Reading mutations in a minibinder for a surface layer protein

The target is a surface layer protein A domain-containing protein from Lactobacillaceae.

Target sequence: MFKKAILLGTLAVLGTAGGMTLNTQDVVAKAYRSPKTLKGFKYTHTTPKRSRGTWYNWDKDVGASKIIVKKHQVKKYYRFHKHGKWRYEQTLTGKKLYVYRQKQNHKQMFGFYAAYEDDFSFYYTGTRKLKGKKVKYMSLAGLYTYYKSWKYAIK

Starting minibinder: EIEEKVRIQLNENVYLLIEFIKKDGELYYVIFIIDKNGPPLKFIFQSRKKFLNFLEGVLVNFGIIEKRQ

All structures and binding outcomes here are computed predictions, not assay measurements.

Q: Would the binder mutation F62→Y tighten or loosen the predicted grip on the target?

A: Loosen it, greatly. F62, on the binder's helix, has no lasting contact. Tyrosine touches target L22 and V27 and hydrogen-bonds to T24, but the binder shifts, and its Y28 and I44 leave target F120. The new contacts may come at the expense of that hydrophobic packing. The starting design remains the running best.

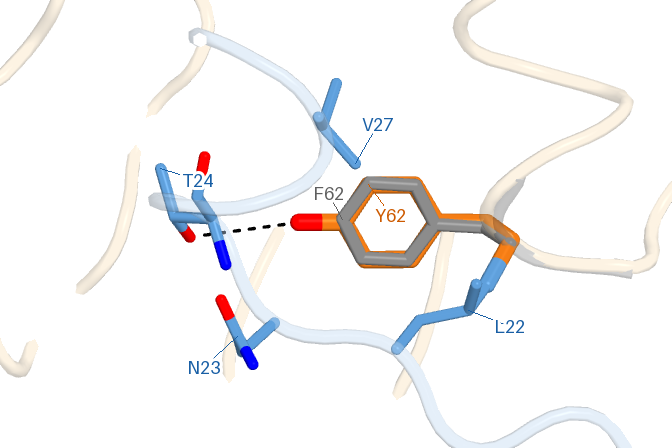
F62→Y near target L22, N23, T24 and V27, with the old binder overlaid on the new pose (old side chain gray, new orange, target blue). Throughout, dashed lines are the polar contacts of just the one model drawn; the text counts only contacts that most of the models share.

Q: Up, down or flat: where does K23→Q send predicted binding?

A: Down. K23, on the binder's second strand, rests against target G142, whereas the shorter, neutral glutamine meets L143. The binder moves and its I44 loses target F120, so lysine's reach or charge may help hold the pose. The mutation is dropped.

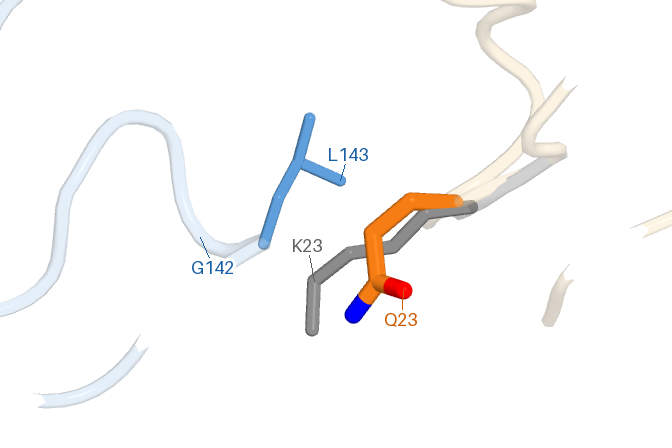
K23→Q near target G142 and L143, with the old binder overlaid on the new pose.

Q: Is K42→R predicted to be harmful or helpful?

A: Helpful, apparently. On the binder's fourth strand, lysine lies against target L140 and Y144. Arginine keeps both contacts as the pose adjusts and adds a hydrogen bond to target Y146. Its long stem and broad polar tip seem to suit this mix of hydrophobic surface and hydroxyl groups. This variant becomes the running best.

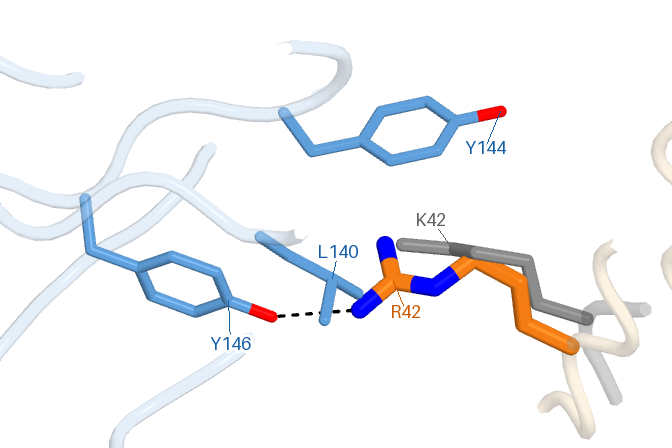
K42→R beside target L140, Y144 and Y146.

Q: Does G38→K make the binder bind better in the prediction?

A: No, it binds worse. This loop glycine only grazes target M20, Y78 and F80, and lysine likewise just brushes T24, Y78 and F80. As the binder shifts, its Y28 and I44 lose target F120, and I44 loses a backbone hydrogen bond to D118. The loop may need glycine's flexibility, and G38 stays.

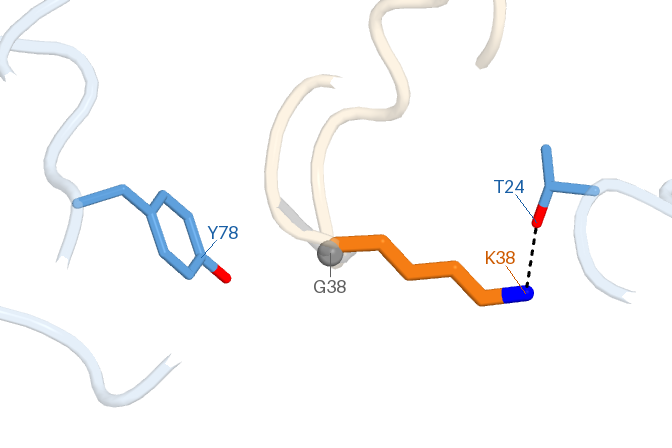
G38→K near target T24 and Y78, with the old binder overlaid on the new pose.

Q: Would K5→R, R42→V and F43→Y together tighten or loosen the modelled grip?

A: Loosen it, severely. In the running best, K5 on the first strand forms a salt bridge with target D61, R42 bonds to Y146, and its neighbour F43 touches Y116. The variant cannot be placed reliably, so its contacts are unknown. Valine could not supply arginine's hydrogen bond, but no single mutation can be blamed. All three are discarded.

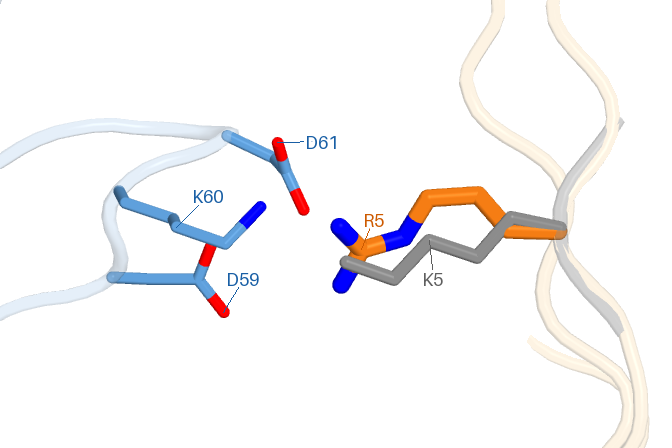
K5→R near target D59, K60 and D61, with the variant overlaid on the earlier pose.

Q: With E19→D, F32→K and P39→G, is predicted binding up, down or flat?

A: Down, a long way. On the second strand, the shorter D19 loses glutamate's hydrogen bond to target Y144 and remains near the like-charged D61. On the third, K32 still touches target V62 and Y144, as phenylalanine does, and adds salt bridges to D59 and D61. In the loop, G39 trades proline's packing on target Y78 and E89 for a backbone hydrogen bond to Y78. The pose changes, and the new salt bridges evidently do not offset the combined costs. None is kept.

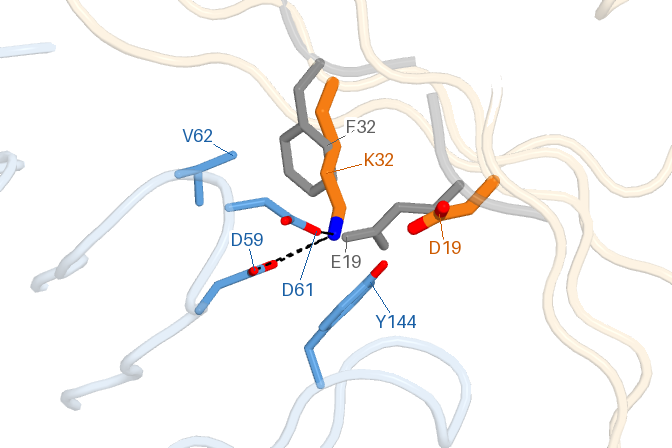
F32→K and E19→D beside target D59, D61, V62 and Y144.

Q: Does the prediction find F43→K harmful or helpful?

A: Very harmful, apparently. The fourth-strand phenylalanine lies against target Y116, while lysine meets target Y32 instead. In the altered pose, binder V30, I33 and P40 lose target Y144, V27 and F80 respectively. A flexible, charged side chain seems a poor substitute for the ring in seating this strand, and F43 stays.

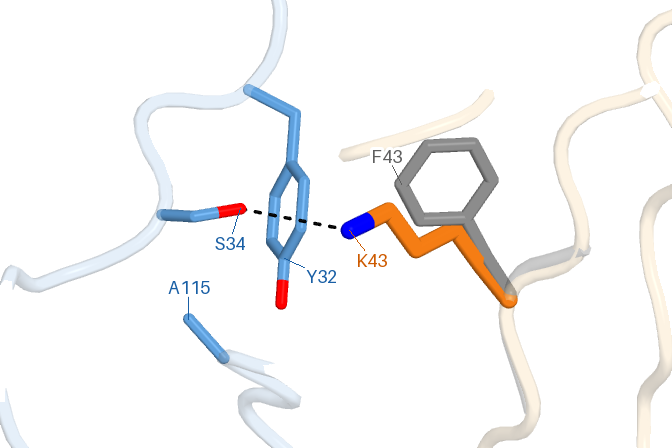
F43→K near target Y32, S34 and A115, with the old binder overlaid on the new pose.

Q: Is binding expected to improve with I33→V?

A: No, it gets worse. Isoleucine on the third strand touches target V27, and valine, one carbon smaller, touches both V27 and T24. The binder shifts so that its F62 reaches target V27 while its N61 lets go. These contacts do not clearly explain the decline. I33 is retained.

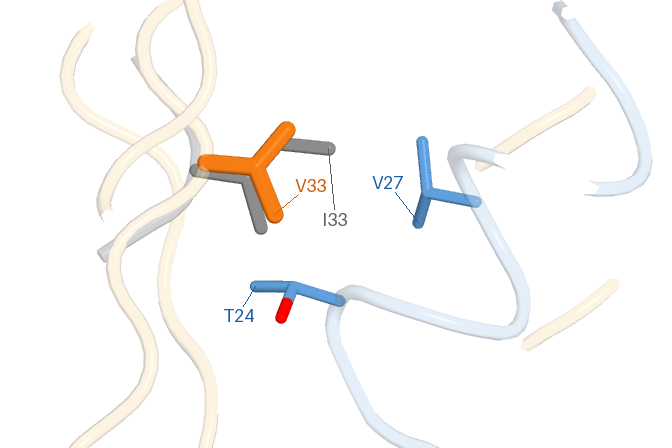
I33→V beside target T24 and V27.

Q: Would K36→Y, G38→N and F62→Y tighten or loosen the computed grip?

A: Loosen it, greatly. In the loop, K36 only skims target F80 and R87, whereas tyrosine settles against F80 and makes a backbone hydrogen bond to R87. N38, like glycine, hardly meets the target. Binder F62, which in this running best touches target N23 and T24, reaches L22 and V27 as tyrosine. The binder moves, breaking the backbone pairing of its I44 with target D119. This echoes the earlier steps at 38 and 62 without separating their effects, and the set is dropped.

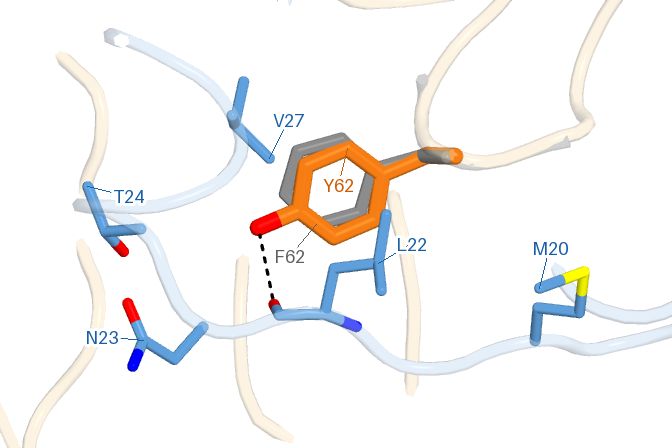
F62→Y near target M20, L22, N23, T24 and V27, with the old binder overlaid on the new pose.

Q: Up, down or flat: what is predicted for Y15→D, F43→W and I44→G?

A: Down. On the second strand, Y15's faint contact with target D61 disappears with aspartate. W43 lies against target V27 and A31 rather than Y116. G44 keeps isoleucine's backbone hydrogen bonds to target D118 and D119, but has no side chain to cover F120, L140, L143 and Y144. That lost packing is a plausible cost, though the pose also moves and binder R42 loses its bond to target Y146. The running best is unchanged.

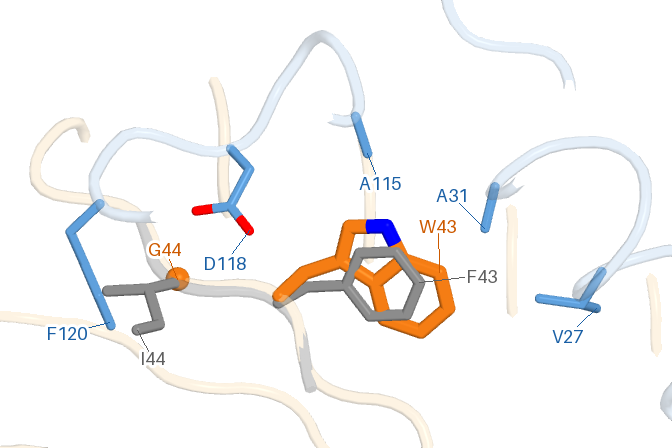
I44→G and F43→W near target V27, A31, A115, D118 and F120, with the old binder overlaid on the new pose.

Q: Are N11→Q, L17→Y and P39→R together expected to be harmful or helpful?

A: Very harmful, apparently. Binder N11 and L17, on the first two strands, only brush the target, at N23 and at D61 and V62 respectively, while P39 sits against Y78 and E89. No trustworthy pose emerges for the variant. Losing proline's rigidity could unsettle the loop, but the two larger strand residues might also contribute. None is carried forward.

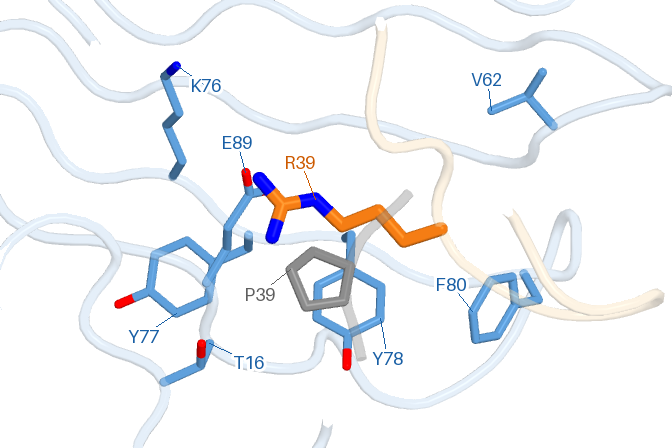
P39→R near target V62, Y78, F80 and E89, with the variant overlaid on the earlier pose.

Q: Do V30→Y, G38→V and F62→T make for better predicted binding?

A: No, much worse. Beforehand, V30 on the third strand touches target Y144, G38 lies lightly by Y78 and F80, and F62 meets N23 and T24. The variant's placement is too uncertain to read. Crowding at 30, a stiffer loop and the missing ring at 62 are all possible causes. The set is discarded.

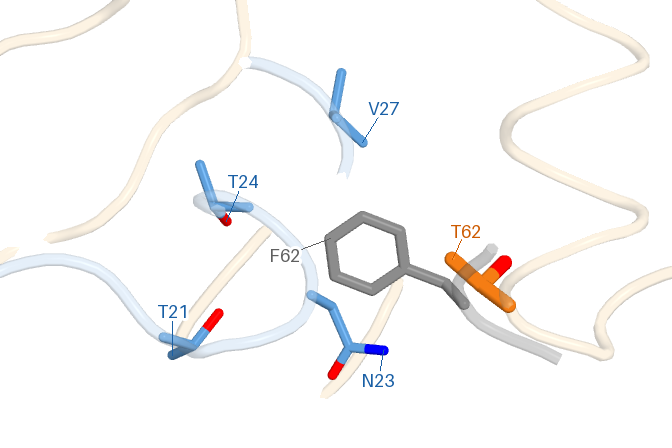
F62→T near target T21, N23, T24 and V27, with the variant overlaid on the earlier pose.

Q: Would R7→W, E19→R and K50→S tighten or loosen the predicted grip?

A: Tighten it. Binder E19 sits near two like charges, target D59 and D61. Arginine forms salt bridges with both and still hydrogen-bonds to Y144. On the first strand, R7 has no stable contact, but tryptophan rests on target D61. On the helix, S50 exchanges lysine's salt bridge with target D119 for a hydrogen bond to D118. Turning repulsion into attraction is an appealing explanation, though no step isolates it. All three enter the new running best.

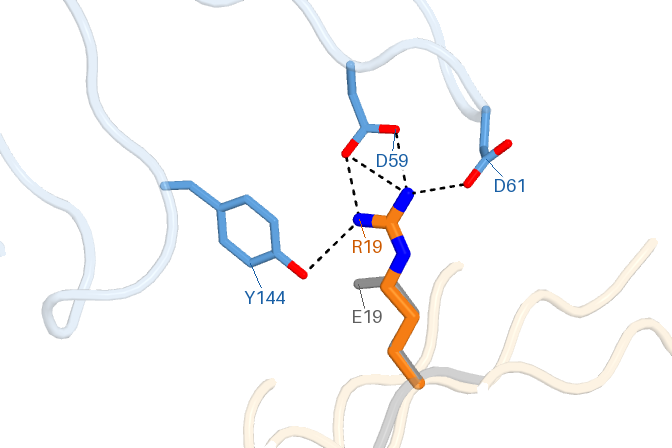
E19→R near target D59, D61 and Y144, with the old binder overlaid on the new pose.

Q: Does E26→K move predicted binding up or down, or leave it flat?

A: Flat. Neither side chain at this third-strand position holds any contact with the target, which probably explains why reversing the charge matters so little. Binder Y28 and I44 lose target F120 here too, so that loss alone need not mean weaker predicted binding. E26 stays.

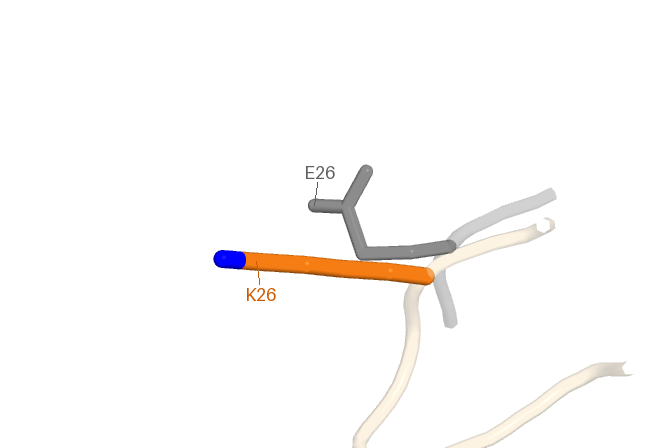
E26→K, with no target residue close enough to be drawn.

Q: Is the combination of R19→E, K23→Q and F54→R modelled as harmful or helpful?

A: Very harmful, apparently. Binder R19 pairs with target D59 and D61, K23 now hydrogen-bonds to the backbone of target G142, and F54 on the helix has no regular target contact. The variant has no dependable pose. Glutamate would restore the charge repulsion, glutamine at 23 has already fared worse alone, and arginine at 54 might disturb the binder's own fold. All are dropped.

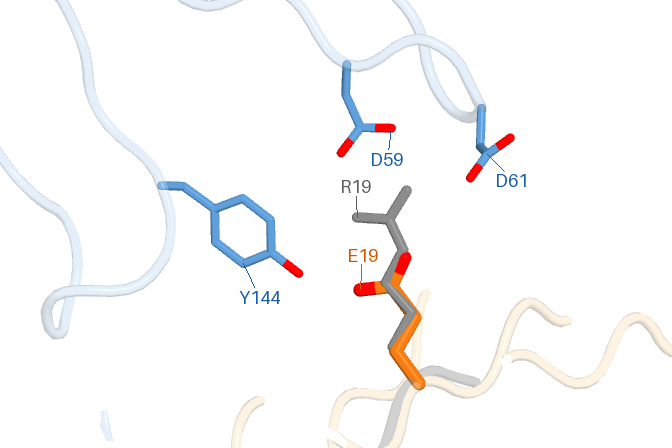
R19→E near target D59, D61 and Y144, with the variant overlaid on the earlier pose.

Q: Do Q9→W, G38→V and P40→W improve computed binding?

A: No, it falls sharply. Binder Q9, on the first strand, makes no steady contact, G38 grazes target Y78 and F80, and P40 nestles against V62, Y78 and F80. The variant cannot be positioned with confidence. Two bulkier residues may not fit this loop, although W9 could also play a part. The running best stands.

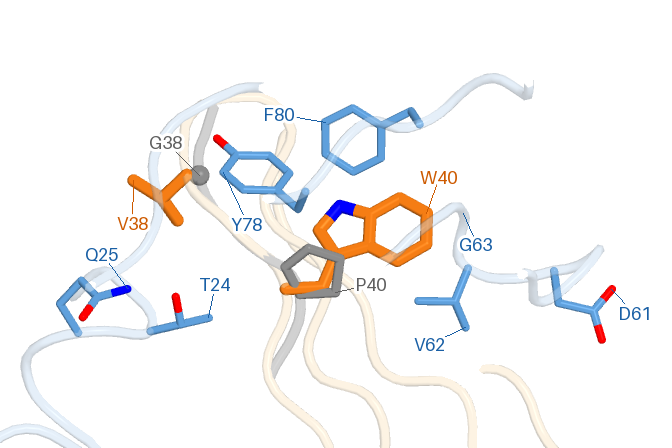
P40→W and G38→V near target T24, V62, Y78 and F80, with the variant overlaid on the earlier pose.

The best design overall carries R7→W, E19→R, K42→R and K50→S. It is predicted to bind far better than the starting design, with a confidently modelled interface.

Final minibinder: EIEEKVWIQLNENVYLLIRFIKKDGELYYVIFIIDKNGPPLRFIFQSRKSFLNFLEGVLVNFGIIEKRQ

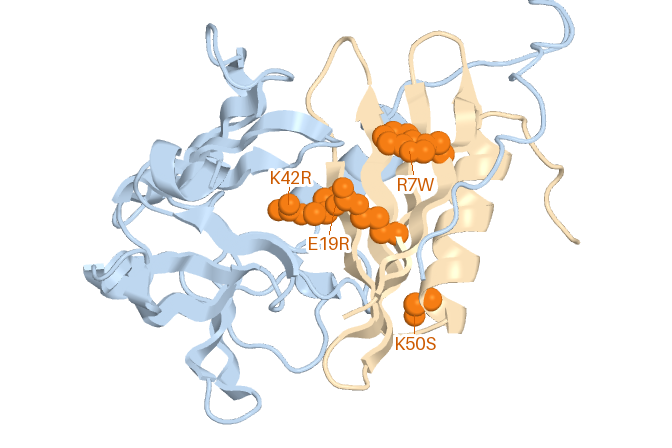
The final complex, with the target pale blue, the binder pale orange and the side chains that differ from the start as orange spheres.

The predictions favor a hydrophobic centre, with binder Y28, V30, F32 and I44 covering the target surface formed by F120, L140, L143 and Y144. Beside it, they favor arginine at binder 42, which packs while reaching target Y146, and lysine over glutamine at 23. Target D59 and D61 appear to suit the positive binder residues K5 and R19, although R19's benefit is seen only together with W7 and S50.

Near target Y78 and F80, the predictions favor keeping the binder's compact G38, P39 and P40 loop, along with I33 and phenylalanines at 43 and 62 elsewhere. They argue against replacing G38, putting lysine at 43 or tyrosine at 62 and, less directly, placing an acid at 19 or stripping the side chain from 44. New hydrogen bonds and salt bridges seem most useful when the surrounding packing survives.